User: How can a minibinder grip a site that mixes strand backbone, which needs hydrogen-bond partners, with greasy side chains and scattered charges? The target is a barstar family protein from Streptomycetaceae.

Target sequence: MAGHADVGLLDAEGAEMGSYFVSGLTVLDVESSGRGAGLVDLTVALWCENALPGSGAVWELVRTGRLNRTGMWHGLTPGDRRAWLSVALWSADYQRRGKPDAEAGGSFTLDGRHIADRDTFYCAIGEAVNGPGGYFGWNLDALVDCLRRGWGATPPFTLHWESSAQAADRDGVPFGLILEILGARGVRVVLH

Starting binder sequence: MRKYVRFALELDDDGNVTKVEPVVADEPPDGDYTAEVLGVEVSKDPETGRTLMKLLVRIVRRR

Predicted complex (target, then binder):
């Protein structure tokens, strides 16, 4: 029914906390909710590759202000971790709204204890740079984009990669390419 | 310019929602009711591959 549009996601106080670009939105069902008077269950179908199964639980943490500790993604399944990272991406502009990048020449600590694949690397570096639920890339191209400026940190800076041997031994982590990209963009990586 | 999806609702005499239609607009609608989204579940329609969102919504009468 509807063409292309943004779906704005609002937090508990009515402020925008994220958005999805969607197309082809169709209402499939409307029912009175069994969860209380005045509540309606509205089911819609749409094209949006970025709204992944599991994202709703993460958005609820954002909406209620409960996404407030580093590492809340550690216990999630791989699929739920992808949903976590997707929410980090699509909330990033709203979390950073007006916030300047960290002053150049500083440092960040990347906790490598839970990095086992590509997605967990990006979950970890996002929180290292931008705090709980933070975003700093989701693939190599996005990492390059984040290193230009406006995503929380502009090079030069130092990245202290703790427990880095965990990632170096994993097939799913493009460790050498990550180091090459970081080094080429002015990030001094110290492996621990 | 951002466009928003809004929903036009029809209610019966008892206040039950009987029809919902999506409307794309440049700004939020100004009407007698607002809708607060209290929760969202995201899944994938196995038949079409489209994203499904189930929204828990409270309809609030404006004053």
């Amino acid at each position: 029914m509807a063409g292309h549009a943004d779906v704005g996601l609002l937090d508990a106080e009515g402020a925008e906390m994220g958005s999805y670009f969607v197309s082809g939105l169709t209402v499939l069902d409307v029912e009175s909710s069994g969860r209380g008077a005045g509540l309606v269950d509205l089911t819609v179908a749409l094209w949006c590759e970025n709204a992944l199964p599991g994202s709703g639980a993460v958005w609820e943490l954002v909406r209620t202000g409960r996404l407030n500790r580093t590492g809340m993604w550690h216990g999630l399944t791989p699929g739920d971790r992808r949903a976590w990272l997707s929410v980090a991406l699509w909330s990033a502009d709203y979390q950073r709204r007006g916030k300047p990048d960290a002053e150049a020449g500083g440092s960040f600590t990347l906790d490598g204890r839970h990095i086992a694949d590509r997605d967990t690397f990006y979950c970890a570096i996002g929180e290292a740079v931008n705090g709980p639920g933070g975003y700093f890339g989701w693939n190599l191209d996005a990492l390059v984009d984040c290193l230009r400026r406006g995503w929380g940190a502009t090079p030069p800076f130092t990245l202290h990669w703790e427990s880095s041997a965990q990632a170096a031994d994993r097939d799913g982590v493009p460790f050498g390419l990550i180091l090459e990209i970081l080094g080429a963009r002015g990030v001094r990586v110290v492996l621990h | 310019m951002r466009k928003y999806v809004r929903f036009a609702l029809e209610l019966d005499d008892d206040g039950n929602v009987t029809k919902v239609e999506p409307v794309v607009a440049d700004e939020p609608p100004d009407g007698d009711y607002t809708a607060e989204v209290l929760g969202v579940e995201v899944s994938k329609d196995p038949e079409t591959g489209r994203t499904l969102m189930k929204l828990l919504v409270r309809i609030v009468r404006r004053r």

Advisor: It has to replace the water it displaces from polar groups while covering nonpolar surface. The starting binder pairs its fourth strand with the target backbone from Gly38 to Leu46, and its Phe7 and Val20 rest against target Val27 and Leu42. All structures and binding effects here are computed and await experimental testing. Each step builds on the best design so far, the working design.

User: What do p.Val23Lys and p.Val42Ile do to the binder?

Advisor: They are predicted to leave binding about the same, so neither is kept. Binder position 23 has no stable partner either way. Binder Ile42 stays against target Ala51 but trades Leu52 and Pro53 for Ser55, Gly56 and a backbone hydrogen bond with Gly54, apparently an even exchange.

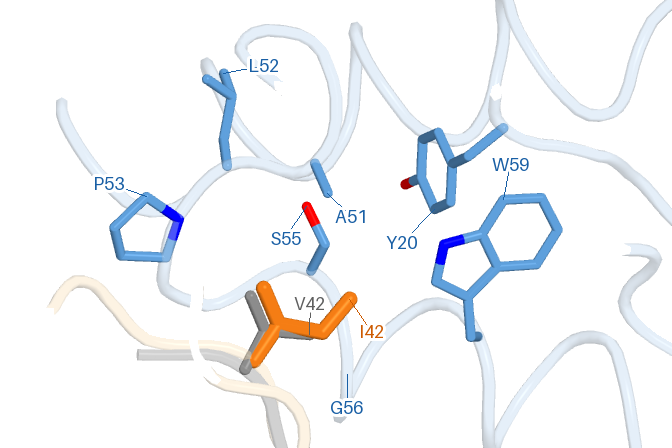
The p.Val42Ile site, with the old side chain gray, the new one orange, and target residues including Ala51, Ser55 and Gly56 blue. Only one of the repeated predictions is pictured each time, with dashes for its possible hydrogen bonds; the text counts only contacts that most of the models share.

User: How about p.Arg2Glu, p.Val42Ala and p.Leu56Met?

Advisor: This set is predicted to impair binding and is dropped. No reliable placement emerges, so the new contacts are unknown. Binder Arg2 forms salt bridges with target Asp6 and Glu16, which a glutamate would plausibly repel, though the other mutations may contribute.

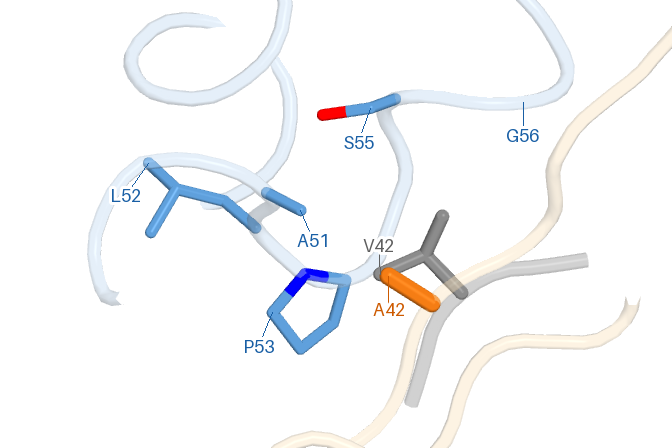
The p.Val42Ala site beside target Ala51, Leu52 and Pro53.

User: And p.Lys3Tyr, p.Val17Lys and p.Arg58Val?

Advisor: They are predicted to impair binding, with the complex's arrangement left uncertain. In the working design, binder Val17 touches target Val30 and Val40, a nonpolar patch that may resist lysine's charge. Shortening binder Arg58 could also cost its contact with target Leu39.

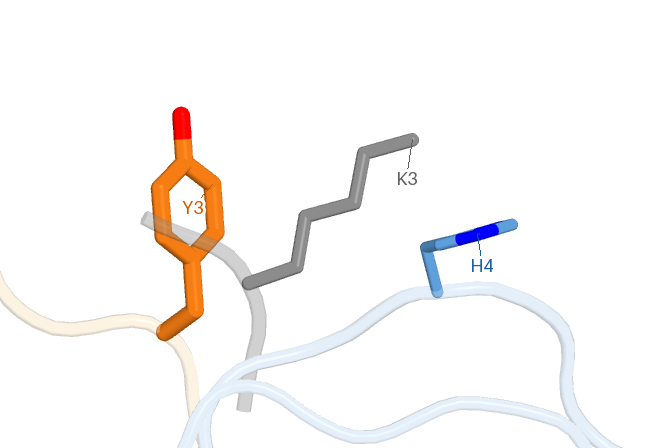
The p.Lys3Tyr mutation, overlaid on the earlier pose, near target His4.

User: What happens with p.Val42Tyr, p.Met53Tyr and p.Val57Tyr?

Advisor: Together the tyrosines are predicted to impair binding, and their positions cannot be trusted. Binder Val42 normally meets the target loop at Ala51, while Met53 and Val57 belong to the paired strand. Large rings may crowd that seam.

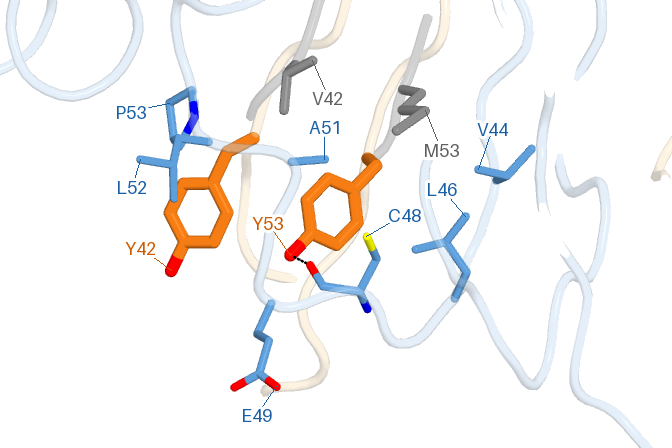
The p.Met53Tyr and p.Val42Tyr sites with target Val44, Leu46, Ala51 and Pro53.

User: What about p.Arg2Ser with p.Phe7Asn?

Advisor: The pair is predicted to impair binding, with no dependable bound structure. Serine cannot reproduce binder Arg2's salt bridges, and polar asparagine seems a poor substitute for a ring lying against target Leu25, Val27, Leu42 and Val44. Either loss could be responsible.

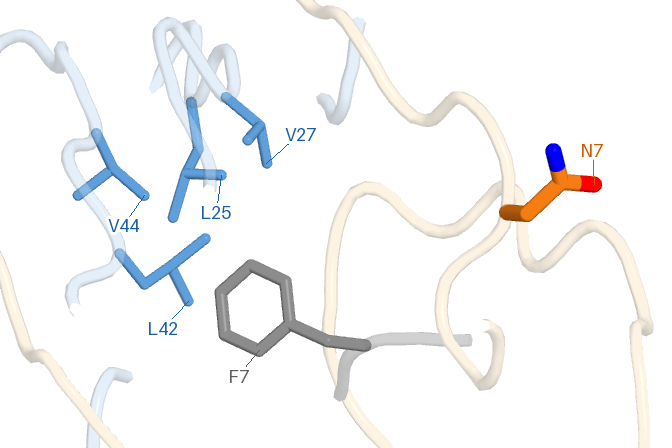
The p.Phe7Asn mutation, placed on the earlier pose, among target Leu25, Val27, Leu42 and Val44.

User: Suppose p.Phe7Val comes with p.Val20Arg?

Advisor: That is predicted to impair binding, and the docking is unresolved. Both original binder residues cover target Val27 and Leu42. Shrinking one and charging the other probably disrupts their shared hydrophobic cluster.

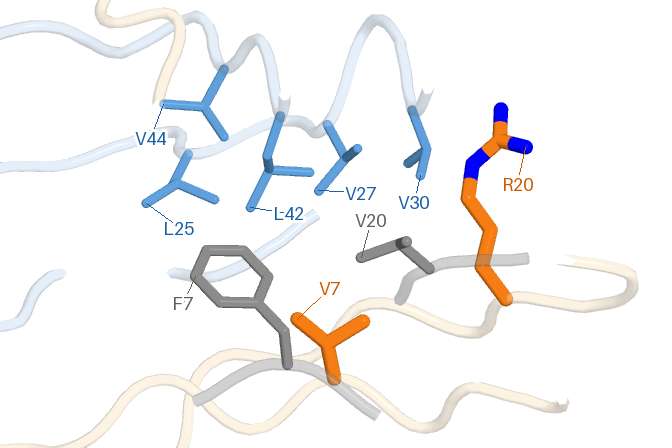
The p.Val20Arg and p.Phe7Val mutations, overlaid on the earlier pose, with target Val27, Val30 and Leu42.

User: And p.Val20Arg with p.Leu38Asn?

Advisor: This step is also predicted to impair binding, again without a trustworthy complex. Binder Leu38 only grazes target Leu39, Glu60 and Arg63, so the arginine facing nonpolar surface is the likelier cause, although it is not tested alone.

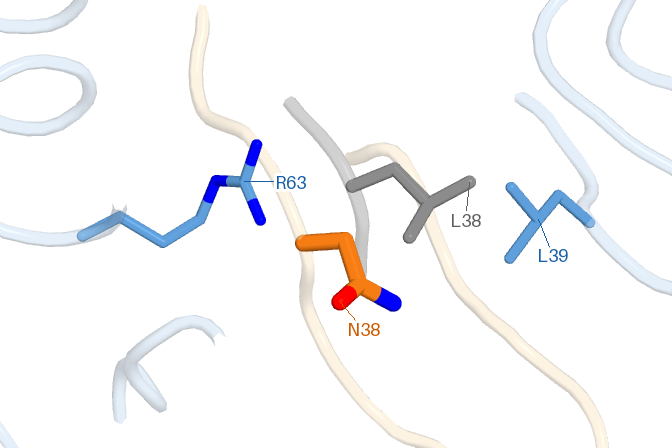
The p.Leu38Asn site near target Leu39 and Arg63.

User: How do p.Tyr4Val, p.Val42Tyr and p.Lys54Arg fare?

Advisor: They are predicted to impair binding, and the new geometry is unclear. Beforehand, binder Tyr4 brushes target Asp6, and binder Lys54 lies against target Asp41. Arginine preserves that lysine's charge, whereas binder Tyr42 recurs from another unfavorable set, hinting at excess bulk.

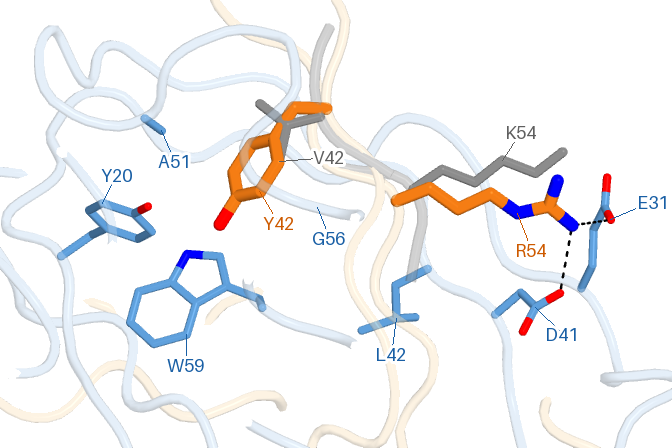
The p.Val42Tyr and p.Lys54Arg sites with target Tyr20, Asp41, Ala51 and Trp59.

User: What follows from p.Ser43Ala, p.Met53Leu and p.Leu55Phe?

Advisor: Predicted binding is essentially unchanged, so the start remains the working design. Binder Ala43 gives up a faint touch on target Pro53, and binder Leu53 keeps target Leu46 but loses Tyr20. Binder Phe55 adds target Val44, while binder Phe7 loses target Leu42. Backbone pairing survives, and the hydrophobic gains and losses may cancel.

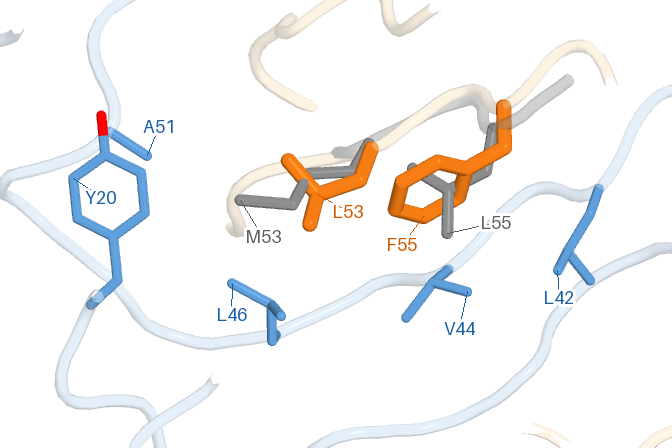
The p.Met53Leu and p.Leu55Phe sites with target Tyr20, Leu42, Val44 and Leu46.

User: What about p.Thr48Ile, p.Gly49Val and p.Leu55Arg?

Advisor: These are predicted to impair binding and yield no convincing placement. Binder Thr48 and Gly49 only skim target Trp47, although glycine may allow a bend that valine resists. Binder Leu55 both pairs with and leans on target Leu42, where a charge could be costly.

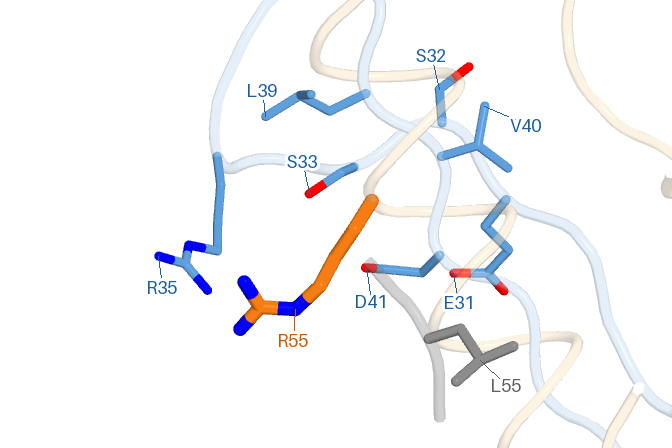
The p.Leu55Arg mutation, set on the earlier pose, near target Arg35, Leu39, Val40 and Asp41.

User: And p.Arg50Gln, p.Met53Ala and p.Ile59Thr?

Advisor: This combination is predicted to improve binding greatly and becomes the working design. Binder Gln50 stays against target Ala45, Leu46 and Trp47 without arginine's hydrogen bonds, and binder Ala53 keeps only its backbone pairing. Binder Thr59 trades contact with target Val40 for another hydrogen bond to Gly38. Elsewhere, binder Tyr4 gains a hydrogen bond to target Glu16, and binder Glu36 reaches target Leu10. Those additions may help, but the contacts do not readily explain so large a gain.

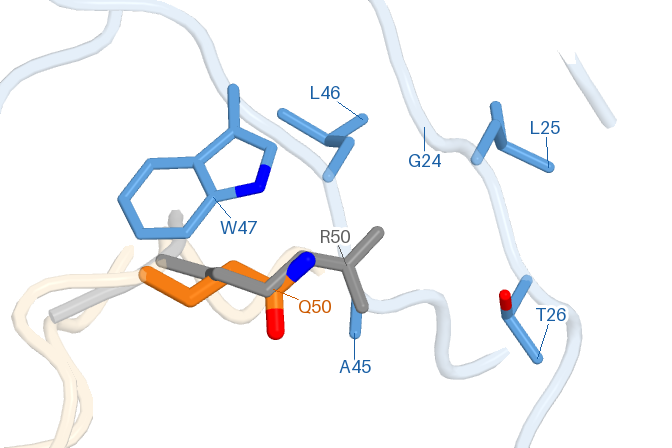
The p.Arg50Gln site with target Gly24, Thr26, Ala45 and Trp47.

User: From there, what do p.Ala53Met and p.Thr59Pro do?

Advisor: They are predicted to improve binding, and both carry forward. Binder Met53 again covers target Tyr20 and Leu46. Binder Pro59, lacking both a backbone NH and a hydroxyl, loses the hydrogen bonds to target Gly38 but rests on Val40. Binder Phe7 also regains target Val44. Fuller nonpolar contact is a plausible reason, with the credit undivided.

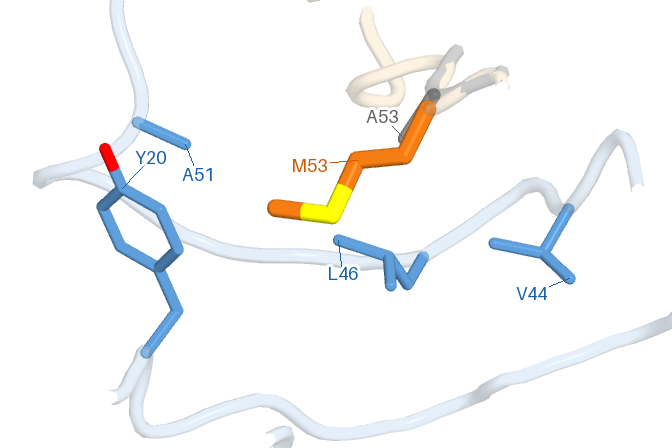
The p.Ala53Met site among target Tyr20, Val44, Leu46 and Ala51.

User: How about p.Leu56Arg with p.Arg58Glu?

Advisor: The pair is predicted to impair binding severely and is discarded. Both binder residues still touch target Leu39. Binder Arg56 gains a salt bridge with target Glu60, but loses leucine's contact with target Arg35 and sits near target Arg63. Repulsion and lost packing may outweigh the new ion pair, and binder Glu58 could share the blame.

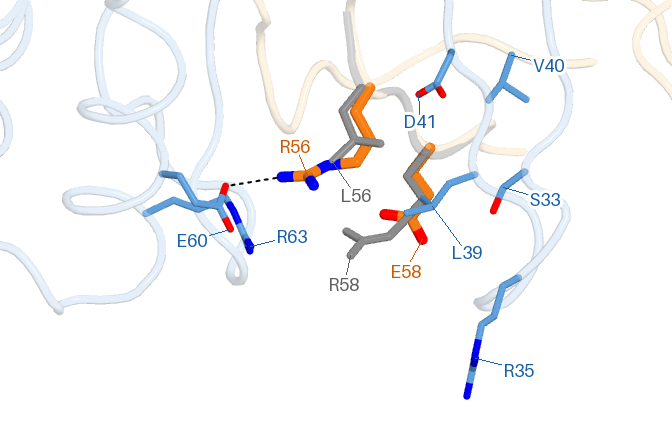
The p.Leu56Arg and p.Arg58Glu sites with target Arg35, Leu39, Glu60 and Arg63.

User: What comes of p.Lys3Arg, p.Leu55Ile and p.Val57Tyr?

Advisor: They are predicted to impair binding sharply. All three keep their backbone hydrogen bonds. Binder Arg3 adds target Ala5, binder Ile55 shifts from target Val44 to Leu42, and binder Tyr57 retains valine's partners. However, binder Arg2 loses its links to target Glu16 and Ser19, and binder Tyr4 its hydrogen bond to Glu16, which may explain part of the decline.

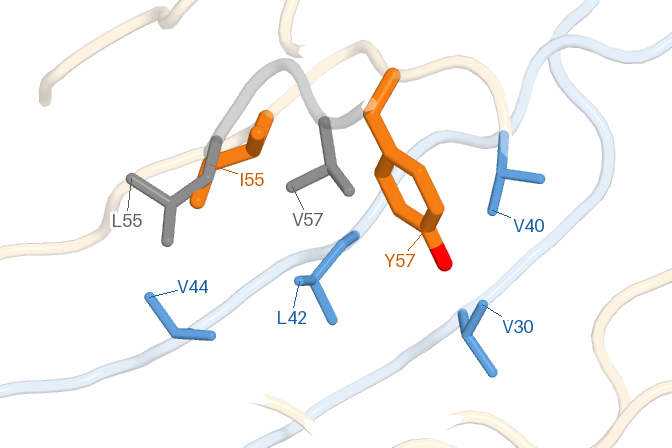
The p.Val57Tyr and p.Leu55Ile sites with target Val30, Val40, Leu42 and Val44.

User: And p.Leu38Tyr with p.Val57Ala?

Advisor: Binding is predicted to hold about level, and neither is adopted. Binder Tyr38 swaps a backbone hydrogen bond to target Arg63 for contact with Leu10 and Asp11. Binder Ala57 still pairs with target Val40, but its side chain reaches only Leu42. The changes may offset each other.

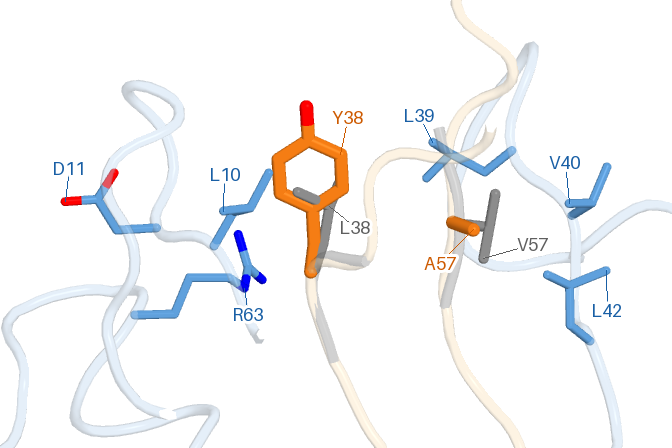
The p.Val57Ala and p.Leu38Tyr sites with target Leu10, Asp11, Val40 and Leu42.

User: What about p.Phe7Ser, p.Thr48Ile and p.Leu52Phe?

Advisor: This step is predicted to impair binding heavily, leaving no credible bound arrangement. Serine removes the binder ring covering target Leu25, Leu42 and Val44, a likely cost given the earlier Phe7 replacements. Enlarging binder Leu52 against target Ala45 might add strain.

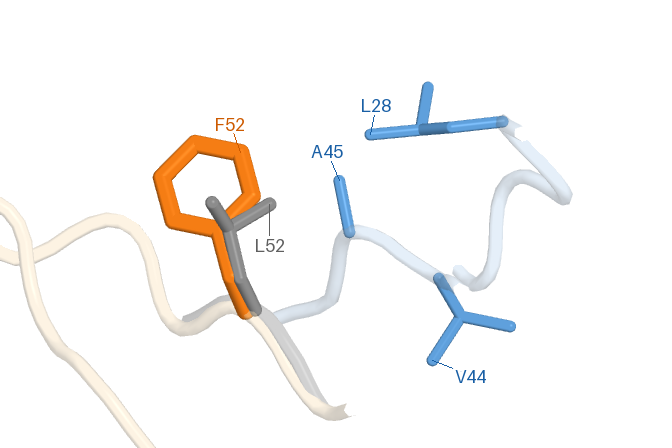
The p.Leu52Phe site near target Leu28, Val44 and Ala45.

User: How do p.Tyr4Ser, p.Glu36Gln and p.Gln50Glu fare?

Advisor: They are predicted to impair binding and are set aside. Binder Gln36 and Glu50 still meet target Leu10 and Trp47, respectively. Binder Ser4, however, loses tyrosine's hold on target Glu16, and binder Arg2 lets go of target Glu16 and Ser19. That thinner polar network is a reasonable suspect.

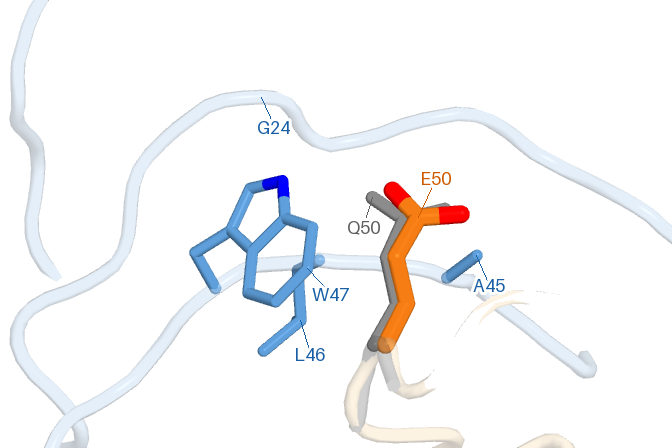
The p.Gln50Glu site with target Gly24, Ala45, Leu46 and Trp47.

User: And p.Arg6Tyr, p.Gly31Ala and p.Gln50Arg?

Advisor: These are predicted to improve binding, and all are kept. Binder Arg50 adds target Ala45 to the Trp47 contact, perhaps through its longer side chain. Binder positions 6 and 31 have no lasting target contact before or after, but could influence the fold, so arginine cannot take sole credit.

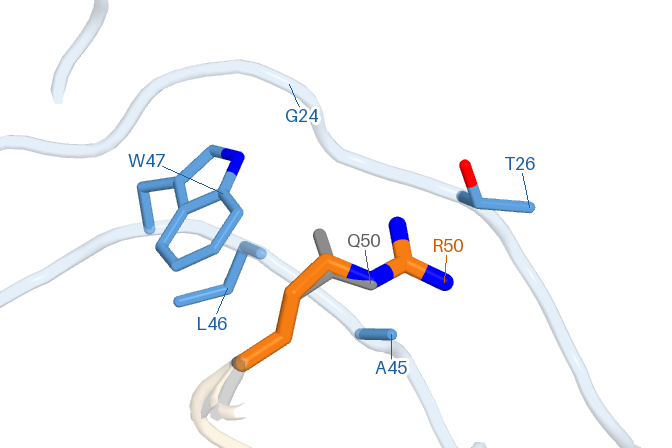
The p.Gln50Arg site with target Thr26, Ala45, Leu46 and Trp47.

User: Which design is best overall, and what does this target want?

Advisor: That last working design is best, and is predicted to bind far better than the start. Because binder Arg50 and Met53 return, its net mutations are just p.Arg6Tyr, p.Gly31Ala and p.Ile59Pro.

Final binder sequence: MRKYVYFALELDDDGNVTKVEPVVADEPPDADYTAEVLGVEVSKDPETGRTLMKLLVRPVRRR

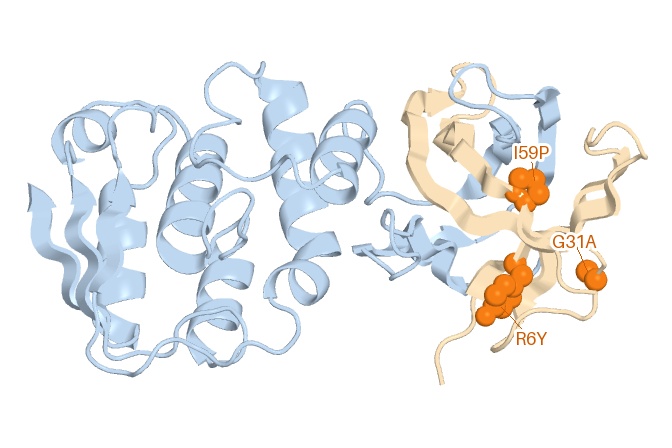
The whole final complex, with the target pale blue, the binder pale orange, and side chains that differ from the start as orange spheres.

The predictions favor a binder strand whose Thr51, Met53, Leu55 and Val57 pair with the backbone of target Leu46, Val44, Leu42 and Val40. They favor nonpolar side chains at binder positions 53, 55, 56 and 57, with proline fitting at 59 and arginine at 50 lying along target Trp47. Alongside, the binder's aromatic Phe7 and compact Val17 and Val20 cover the hydrophobic patch around target Leu25, Val30 and Leu42, while valine or isoleucine suits binder position 42. Target Asp6 and Glu16 are best matched by the binder's positive Arg2 and hydrogen-bonding Tyr4.

The predictions disfavor sets that shrink binder Phe7, replace Arg2 or Tyr4, put positive charge at positions 17, 20, 55 or 56, or place tyrosine at 42 or 57. Since every step combines mutations, these preferences for individual positions remain inferences.